Client: The target is an ANTAR domain-containing protein from Mycobacteriaceae: MKVESSGSPAPLLDPVEGDTRTQAEVSEQARITAAVAEIAESRAAIEQAKGMLMMVYGIDEDTAFGLLRWQSQHHNVKLRLMAEQVRTDFTEASRVRPAVDRRTYDELFVTAHTRTGTPVMTDTVAEMAEHMTAVSTEA

The starting minibinder is: SKKKKMEALQKFAAEYGPFIPVEVAPGETVEVGDNGDIVTIKAEALSDNKLAVIQTLKNDRVTITVTDTFTAKEDGDDITLTAKMTMTIEN

Computed backbone of the complex, before any changes:
Amino acid sequence: MKVESSGSPAPLLDPVEGDTRTQAEVSEQARITAAVAEIAESRAAIEQAKGMLMMVYGIDEDTAFGLLRWQSQHHNVKLRLMAEQVRTDFTEASRVRPAVDRRTYDELFVTAHTRTGTPVMTDTVAEMAEHMTAVSTEA
Amino acid sequence: SKKKKMEALQKFAAEYGPFIPVEVAPGETVEVGDNGDIVTIKAEALSDNKLAVIQTLKNDRVTITVTDTFTAKEDGDDITLTAKMTMTIEN
Repeated sequence: MKVESSGSPAPLLDPVEGDTRTQAEVSEQARITAAVAEIAESRAAIEQAKGMLMMVYGIDEDTAFGLLRWQSQHHNVKLRLMAEQVRTDFTEASRVRPAVDRRTYDELFVTAHTRTGTPVMTDTVAEMAEHMTAVSTEA
Repeated sequence: SKKKKMEALQKFAAEYGPFIPVEVAPGETVEVGDNGDIVTIKAEALSDNKLAVIQTLKNDRVTITVTDTFTAKEDGDDITLTAKMTMTIEN
């Protein structure tokens, strides 16, 4: 019971309808699925590094990407690896020597909901949040 | 030809640079400002087959300077493009 739920990536009892593939075909699909996940993780690292560069240097998204691409190309390092290294280094540096006055960003973050393009729930959410404080943790 | 090599270098440099993809002829300087950033791109022909491109992004926090030196070499019917580069960041 405990072992079954912890070790199975798919329903352990029955194969999915249409899963009549050979073992070679199942292995091929697993490799494809892993490759897609790796691509998605690579893009996430790149977007994270861009955000850090934007924050640290006060540059826009296109400039941040241009710098990452330029570094990757000039040093012959895969873009994903460059981005992962930037994320690691900048995260650590920010813990030691913060580059910005956090108090300004605290206010901007806490109030961001008031500036979204769809401020559907600013006042109503305050009323409902007062009611729903105990249940909001399910999200 | 010399003119064709230089035109190829200018195109390559515009696509290769980290900031704005703008072609800049040798001897020219382009300055573009947006959202508090000022990007300056200057191109200089070092020889018939070498182009230096200096790109500077400046805002209230930082000055980032990228220098690329592009070389075009003919090898038979082919043209090979190589680049040397440096980056400096100043507060």

Consultant: Every structure and binding effect here is a computational prediction, with no experimental measurement behind it.

Client: The first design combines N59V, D68I and M85S. Binder Asn59 hydrogen-bonds to the backbone of target Tyr57 and Gly58. Binder Asp68 hydrogen-bonds to target Trp70 and His74, and binder Met85 packs against both. Tell me what these substitutions do to affinity.

Consultant: They lower predicted affinity sharply, and no reliable bound pose emerges. Losing hydrogen-bonding side chains at two sites is a plausible cause, but no single substitution can be blamed.

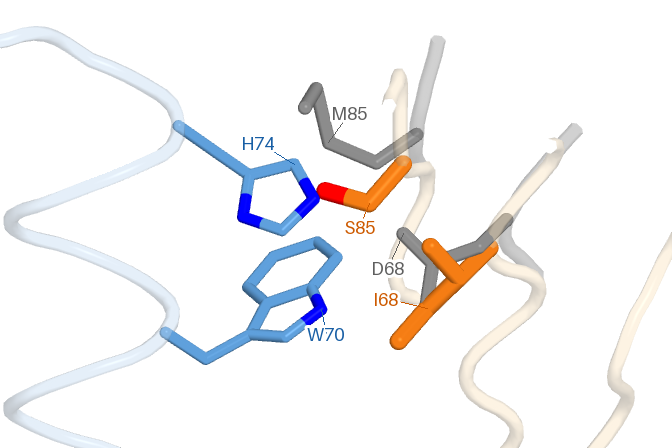
M85S and D68I on the earlier pose beside target Trp70 and His74, with old side chains gray, new ones orange and target residues blue. In every panel, a dashed line is a polar contact in that particular model; the discussion ignores those that don't recur across predictions.

Client: Binder Gly17, in a loop, only grazes target Arg69 and Trp70. Does G17S leave affinity intact?

Consultant: Yes, predicted affinity is intact. Ser17 makes a backbone hydrogen bond to target Arg69, while binder Leu57 loses contact with target Ile59. The two may offset each other, and the starting design remains the current lead.

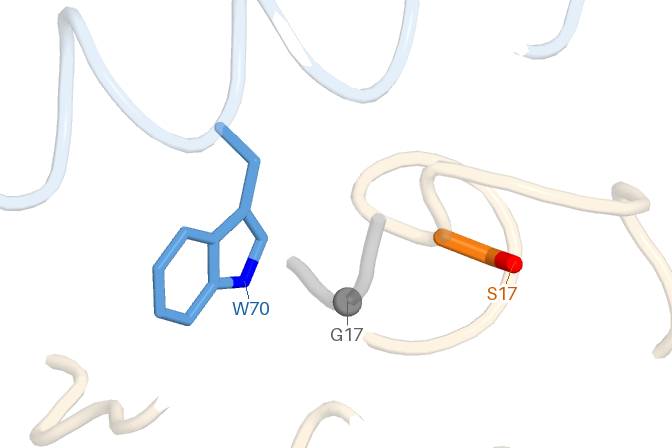
G17S beside target Trp70.

Client: Binder Val62, on strand 4, rests against target Tyr57. What's the verdict on V62I?

Consultant: Unfavourable, with weaker predicted binding. There is no dependable pose to inspect, but the spot may be too snug for isoleucine's extra carbon.

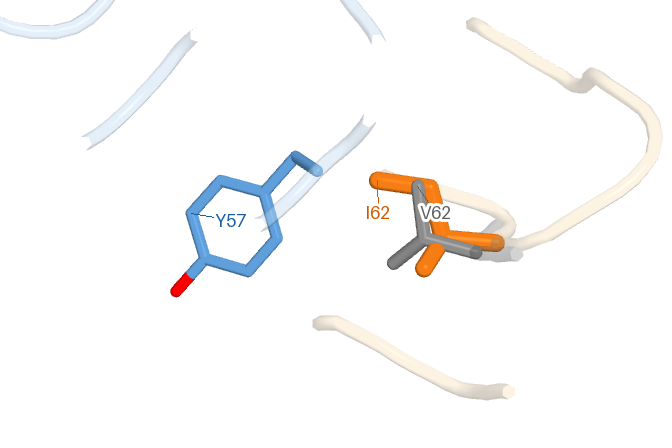
V62I beside target Tyr57.

Client: The binder's loop residue Pro18 sits against target Gly66, Leu67 and Trp70. How would you characterise the impact of P18S on the bound state?

Consultant: The modelled bound state is greatly destabilised, and the binder's placement becomes uncertain. Proline probably supplies both a nonpolar surface and a stiff loop, which small, polar serine cannot.

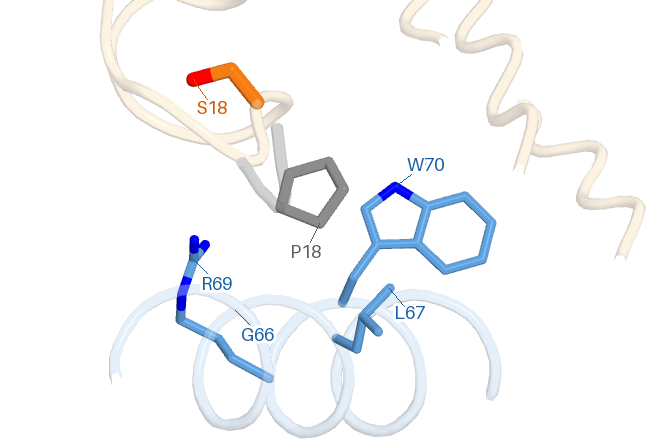
P18S on the earlier pose, with target Gly66, Leu67, Arg69 and Trp70.

Client: Binder Tyr16, on helix 1, leans on target His74. Does the Y16M variant show enhanced affinity over the current lead?

Consultant: Yes, predicted affinity is enhanced, and this becomes the current lead. Met16 only brushes target Arg69, Trp70 and Gln73, while binder Arg61 gains contact with target Gly58. A flexible side chain may let the binder settle better than the rigid ring does.

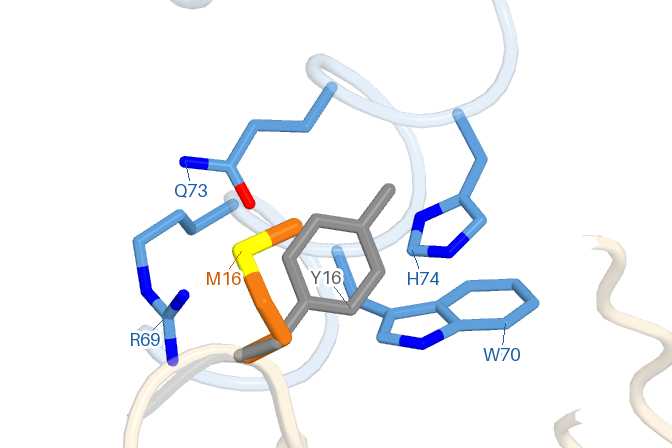
Y16M among target Arg69, Trp70, Gln73 and His74.

Client: Binder Asp34, on strand 1, lies near another negative charge, target Asp60. Does the D34K variant bind less well than the current lead?

Consultant: No, it is predicted to bind better, and it is carried forward. Lys34 forms a salt bridge with target Asp60, and binder Asn35 gains a hydrogen bond to the same residue. Replacing repulsion with attraction likely explains the gain.

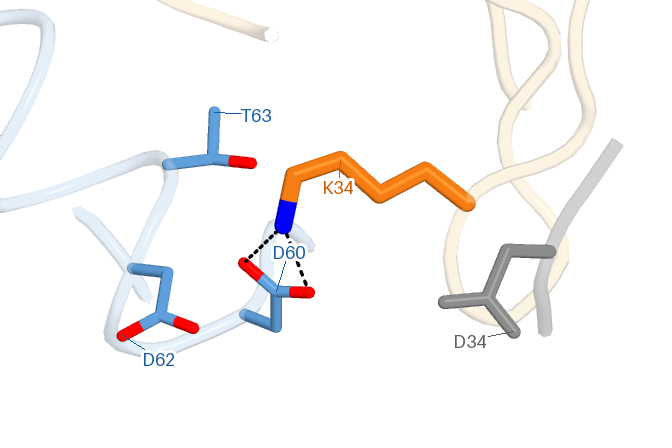
D34K near target Asp60, Asp62 and Thr63.

Client: Next come G17S, D37S and M85G together. Binder Gly17 now has a backbone hydrogen bond to target Arg69, binder Asp37 skims target Gly58 and Ile59, and binder Met85 lies against target Trp70 and His74. Tell me what these do to affinity.

Consultant: They raise predicted affinity, and all three join the current lead. Ser17 keeps the backbone bond, Ser37 skims target Gly58, and Gly85 hardly reaches the two rings. Binder Met87 loses contact with target Gln71. Less crowding or less negative charge may help, but the contributions cannot be separated.

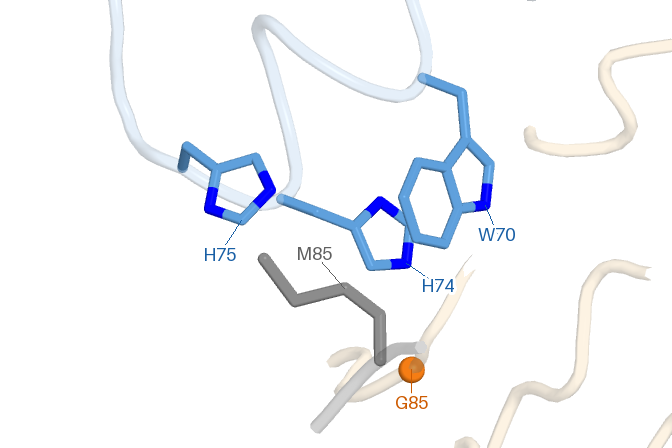
M85G beside target Trp70, His74 and His75.

Client: The binder's loop residue Phe19 contacts target Thr63. Does F19Y leave affinity intact?

Consultant: Yes, computed affinity is about the same, so Phe19 stays. Tyr19 touches target Thr63 and Leu67, and binder Met87 regains target Gln71, without evident benefit. Either aromatic ring seems to serve.

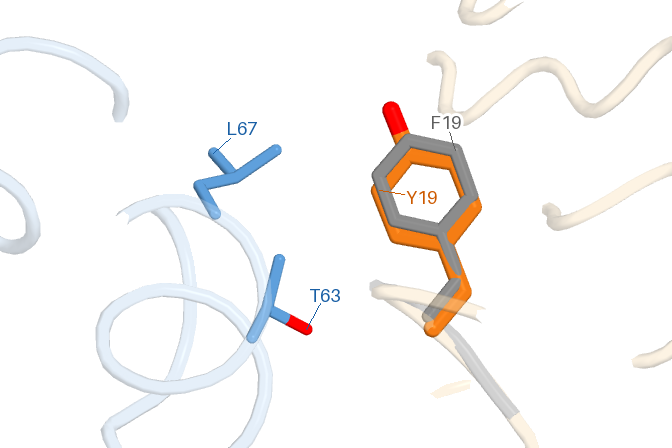
F19Y near target Thr63 and Leu67, with the old binder laid onto the new pose.

Client: Binder Gly85, on strand 5, has only faint contact with target Trp70 and His74. What's the verdict on G85L?

Consultant: Unfavourable, with far weaker predicted binding. Leu85 packs against both rings, but binder Asp68 loses its hydrogen bonds to them, and binder Met16 loses its packing against target Gln73. Branched leucine probably disrupts a polar arrangement that glycine and the more pliable methionine both allow.

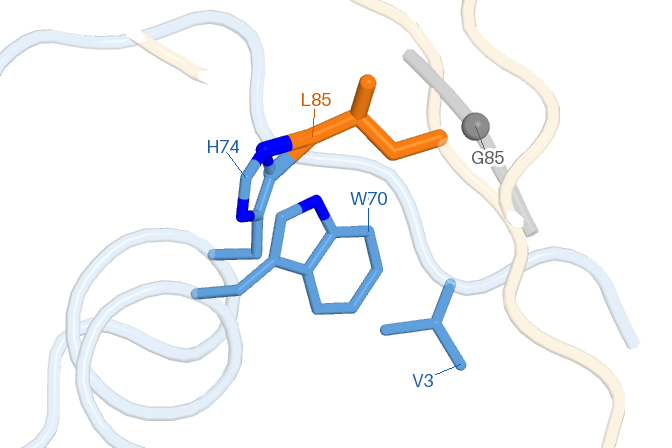
G85L near target Val3, Trp70 and His74, with the old binder laid onto the new pose.

Client: Binder Asn35 hydrogen-bonds to target Asp60, binder Asp68 does so to target Trp70 and His74, and binder Ile89 touches target Tyr57. How would you characterise the combined impact of N35Q, D68E and I89V?

Consultant: The modelled bound state is essentially unaltered, and none is kept. Gln35 touches target Asp60 without the hydrogen bond, Glu68 retains both bonds, and Val89 still meets target Tyr57. These conservative substitutions appear to preserve the chemistry that matters.

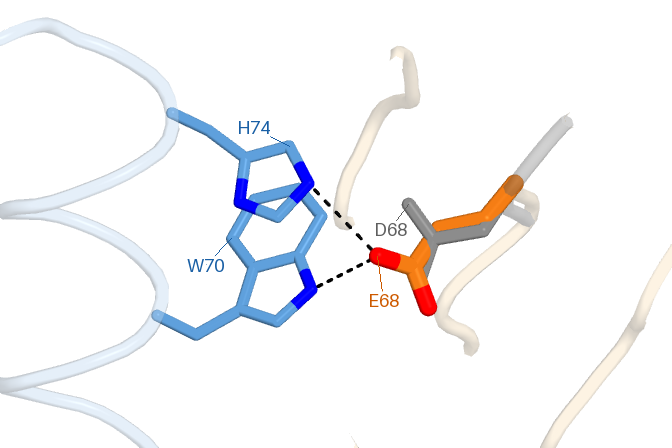
D68E beside target Trp70 and His74, with the old binder laid onto the new pose.

Client: Binder Thr86, on strand 5, just reaches target Trp70. Does the T86K variant show enhanced affinity over the current lead?

Consultant: No, predicted affinity is comparable, and Thr86 stays. Lysine makes equally little contact. Side chains alternate sides along a strand, so this one probably points away from the binding face.

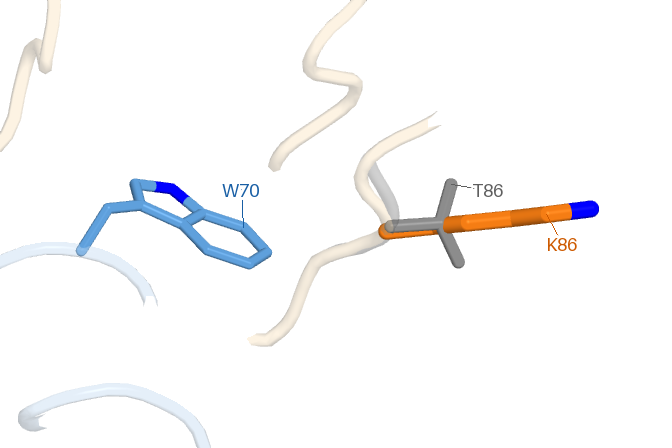
T86K near target Trp70.

Client: The binder's loop residue Asn35 both touches and hydrogen-bonds to target Asp60. Does the N35A variant bind less well than the current lead?

Consultant: No, it is expected to bind just as well, though it is not adopted. Alanine keeps the contact without the hydrogen bond, suggesting that the bond adds little.

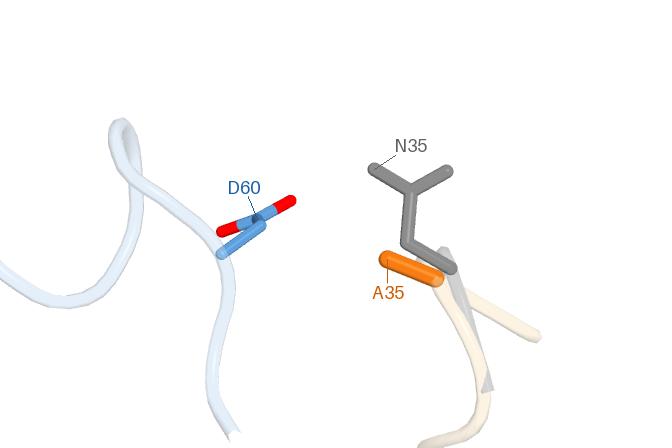
N35A beside target Asp60.

Client: Staying with binder Asn35 and its bond to target Asp60, tell me what N35D does to affinity.

Consultant: It leaves predicted affinity about unchanged, and Asn35 stays. Asp35 still touches target Asp60, bringing two negative charges together. The contacts don't explain why that is tolerated.

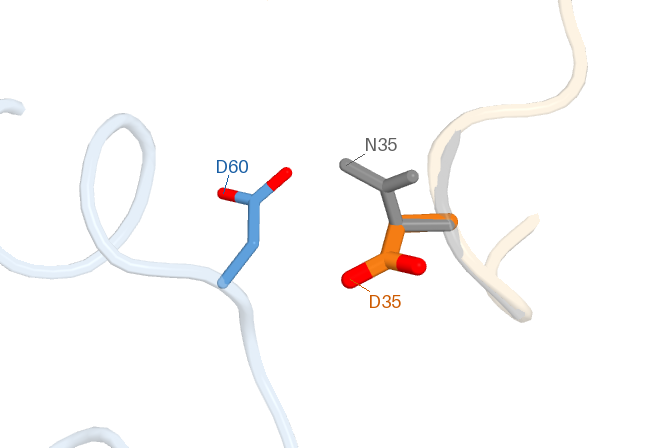
N35D beside target Asp60.

Client: Binder Met87, on strand 5, lies across target Leu67 and Trp70. Does M87I leave affinity intact?

Consultant: Yes, predicted affinity is intact, and the current lead stands. Ile87 keeps target Trp70 and exchanges target Leu67 for Gln71. Nonpolar contact with the tryptophan may be enough here.

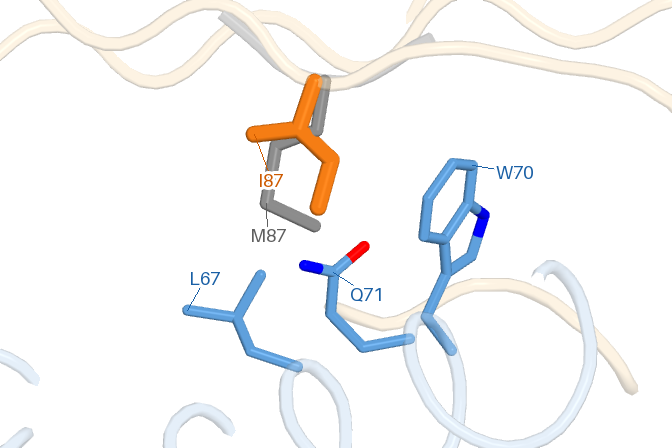
M87I among target Leu67, Trp70 and Gln71.

Client: Binder Glu15 has a backbone hydrogen bond to target Arg69, and binder Pro18 covers target Gly66, Leu67 and Trp70. Binder Lys34 now only grazes target Asp60, Asp62 and Thr63. What's the verdict on E15R, P18S and K34Q together?

Consultant: Unfavourable, with weaker predicted binding. Arg15 loses the backbone bond and Ser18 keeps only target Trp70, although Gln34 hydrogen-bonds to target Asp60 and Thr63. P18S is the likeliest cause, given its effect alone, but the others may contribute.

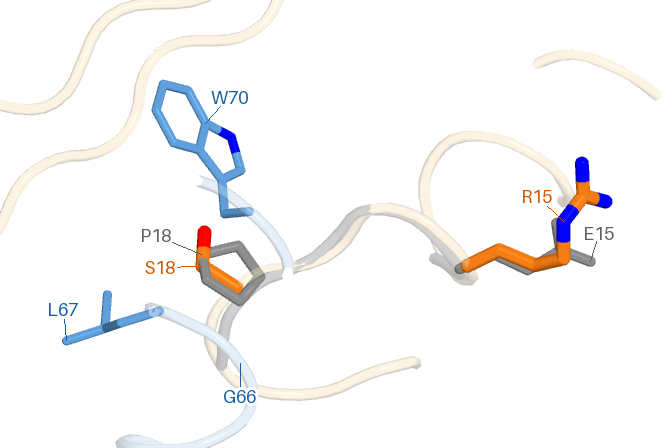
P18S and E15R with target Gly66, Leu67 and Trp70, the old binder laid onto the new pose.

Client: Binder Asp68, on strand 4, rests on target Trp70 and hydrogen-bonds to it and target His74. How would you characterise the impact of D68L on the bound state?

Consultant: The modelled bound state is destabilised. Leu68 still contacts the tryptophan but makes neither bond, and binder Met16 slips off target Gln73. Since glutamate is tolerated, the position likely needs an acceptor for the rings' NH groups.

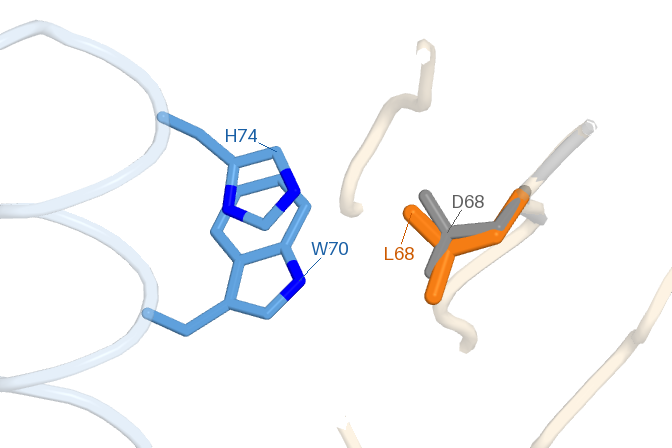
D68L beside target Trp70 and His74, with the old binder laid onto the new pose.

Client: Binder Ile89, on strand 5, sits against target Tyr57. Does the I89L variant show enhanced affinity over the current lead?

Consultant: No, computed affinity is comparable, so Ile89 stays. Leucine keeps the contact, as valine does, suggesting that nonpolar character matters more than exact shape.

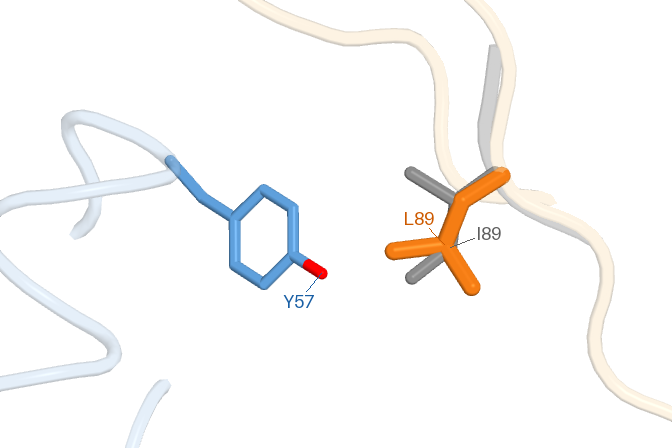
I89L beside target Tyr57.

Client: Back to binder Pro18, against target Gly66, Leu67 and Trp70. Does the P18N variant bind less well than the current lead?

Consultant: Yes, it is predicted to bind less well. Asn18 keeps target Gly66 and Trp70 but loses Leu67, and binder Asp68 no longer packs against the tryptophan. Like serine, asparagine seems a poor replacement for the rigid, nonpolar ring.

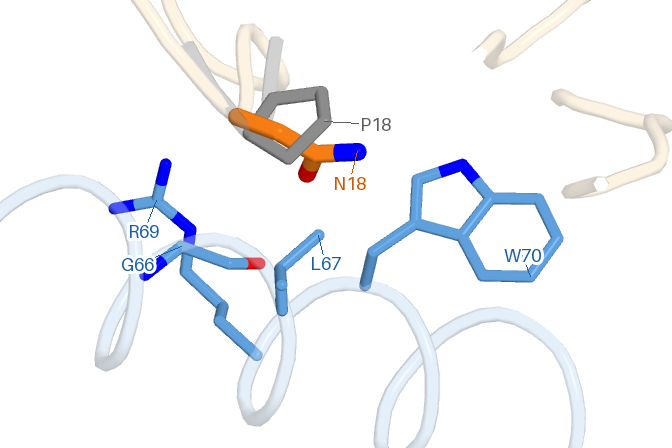
P18N among target Gly66, Leu67, Arg69 and Trp70.

Client: Which design comes out best overall?

Consultant: The one carrying Y16M, G17S, D34K, D37S and M85G. It is predicted to bind far better than the start, with a confidently modelled interface: SKKKKMEALQKFAAEMSPFIPVEVAPGETVEVGKNGSIVTIKAEALSDNKLAVIQTLKNDRVTITVTDTFTAKEDGDDITLTAKGTMTIEN

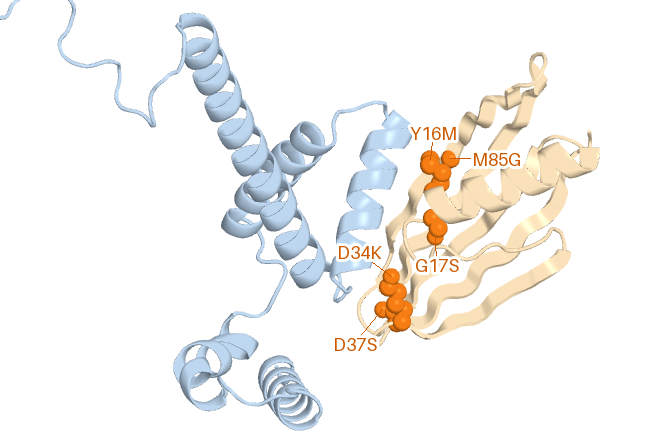
The whole final complex, with the target pale blue, the binder pale orange and side chains that differ from the start as orange spheres.

Client: What does this target want from a binder?

Consultant: The predictions favour nonpolar cover for the target helix bearing Thr63, Leu67 and Trp70. Binder Pro18 is central, accompanied by an aromatic ring at 19 and methionine or isoleucine at 87. Binder Leu57, Ile64 and Val66 also pack there, though they are untested. Alongside, binder position 68 does best with a carboxylate that hydrogen-bonds to target Trp70 and His74, and the best design leaves room nearby with glycine at 85.

Around target Tyr57, the predictions favour valine at binder position 62 and accept several aliphatic side chains at 89. Binder Asn59 and Arg61 hydrogen-bond to the target backbone, though neither is varied alone. Methionine is preferred to tyrosine at binder position 16, and lysine to aspartate at 34, near target Asp60. Binder positions 35 and 86 look permissive.

The binder choices predicted to weaken binding, and so to avoid, are serine or asparagine at 18, isoleucine at 62, and leucine at either 68 or 85.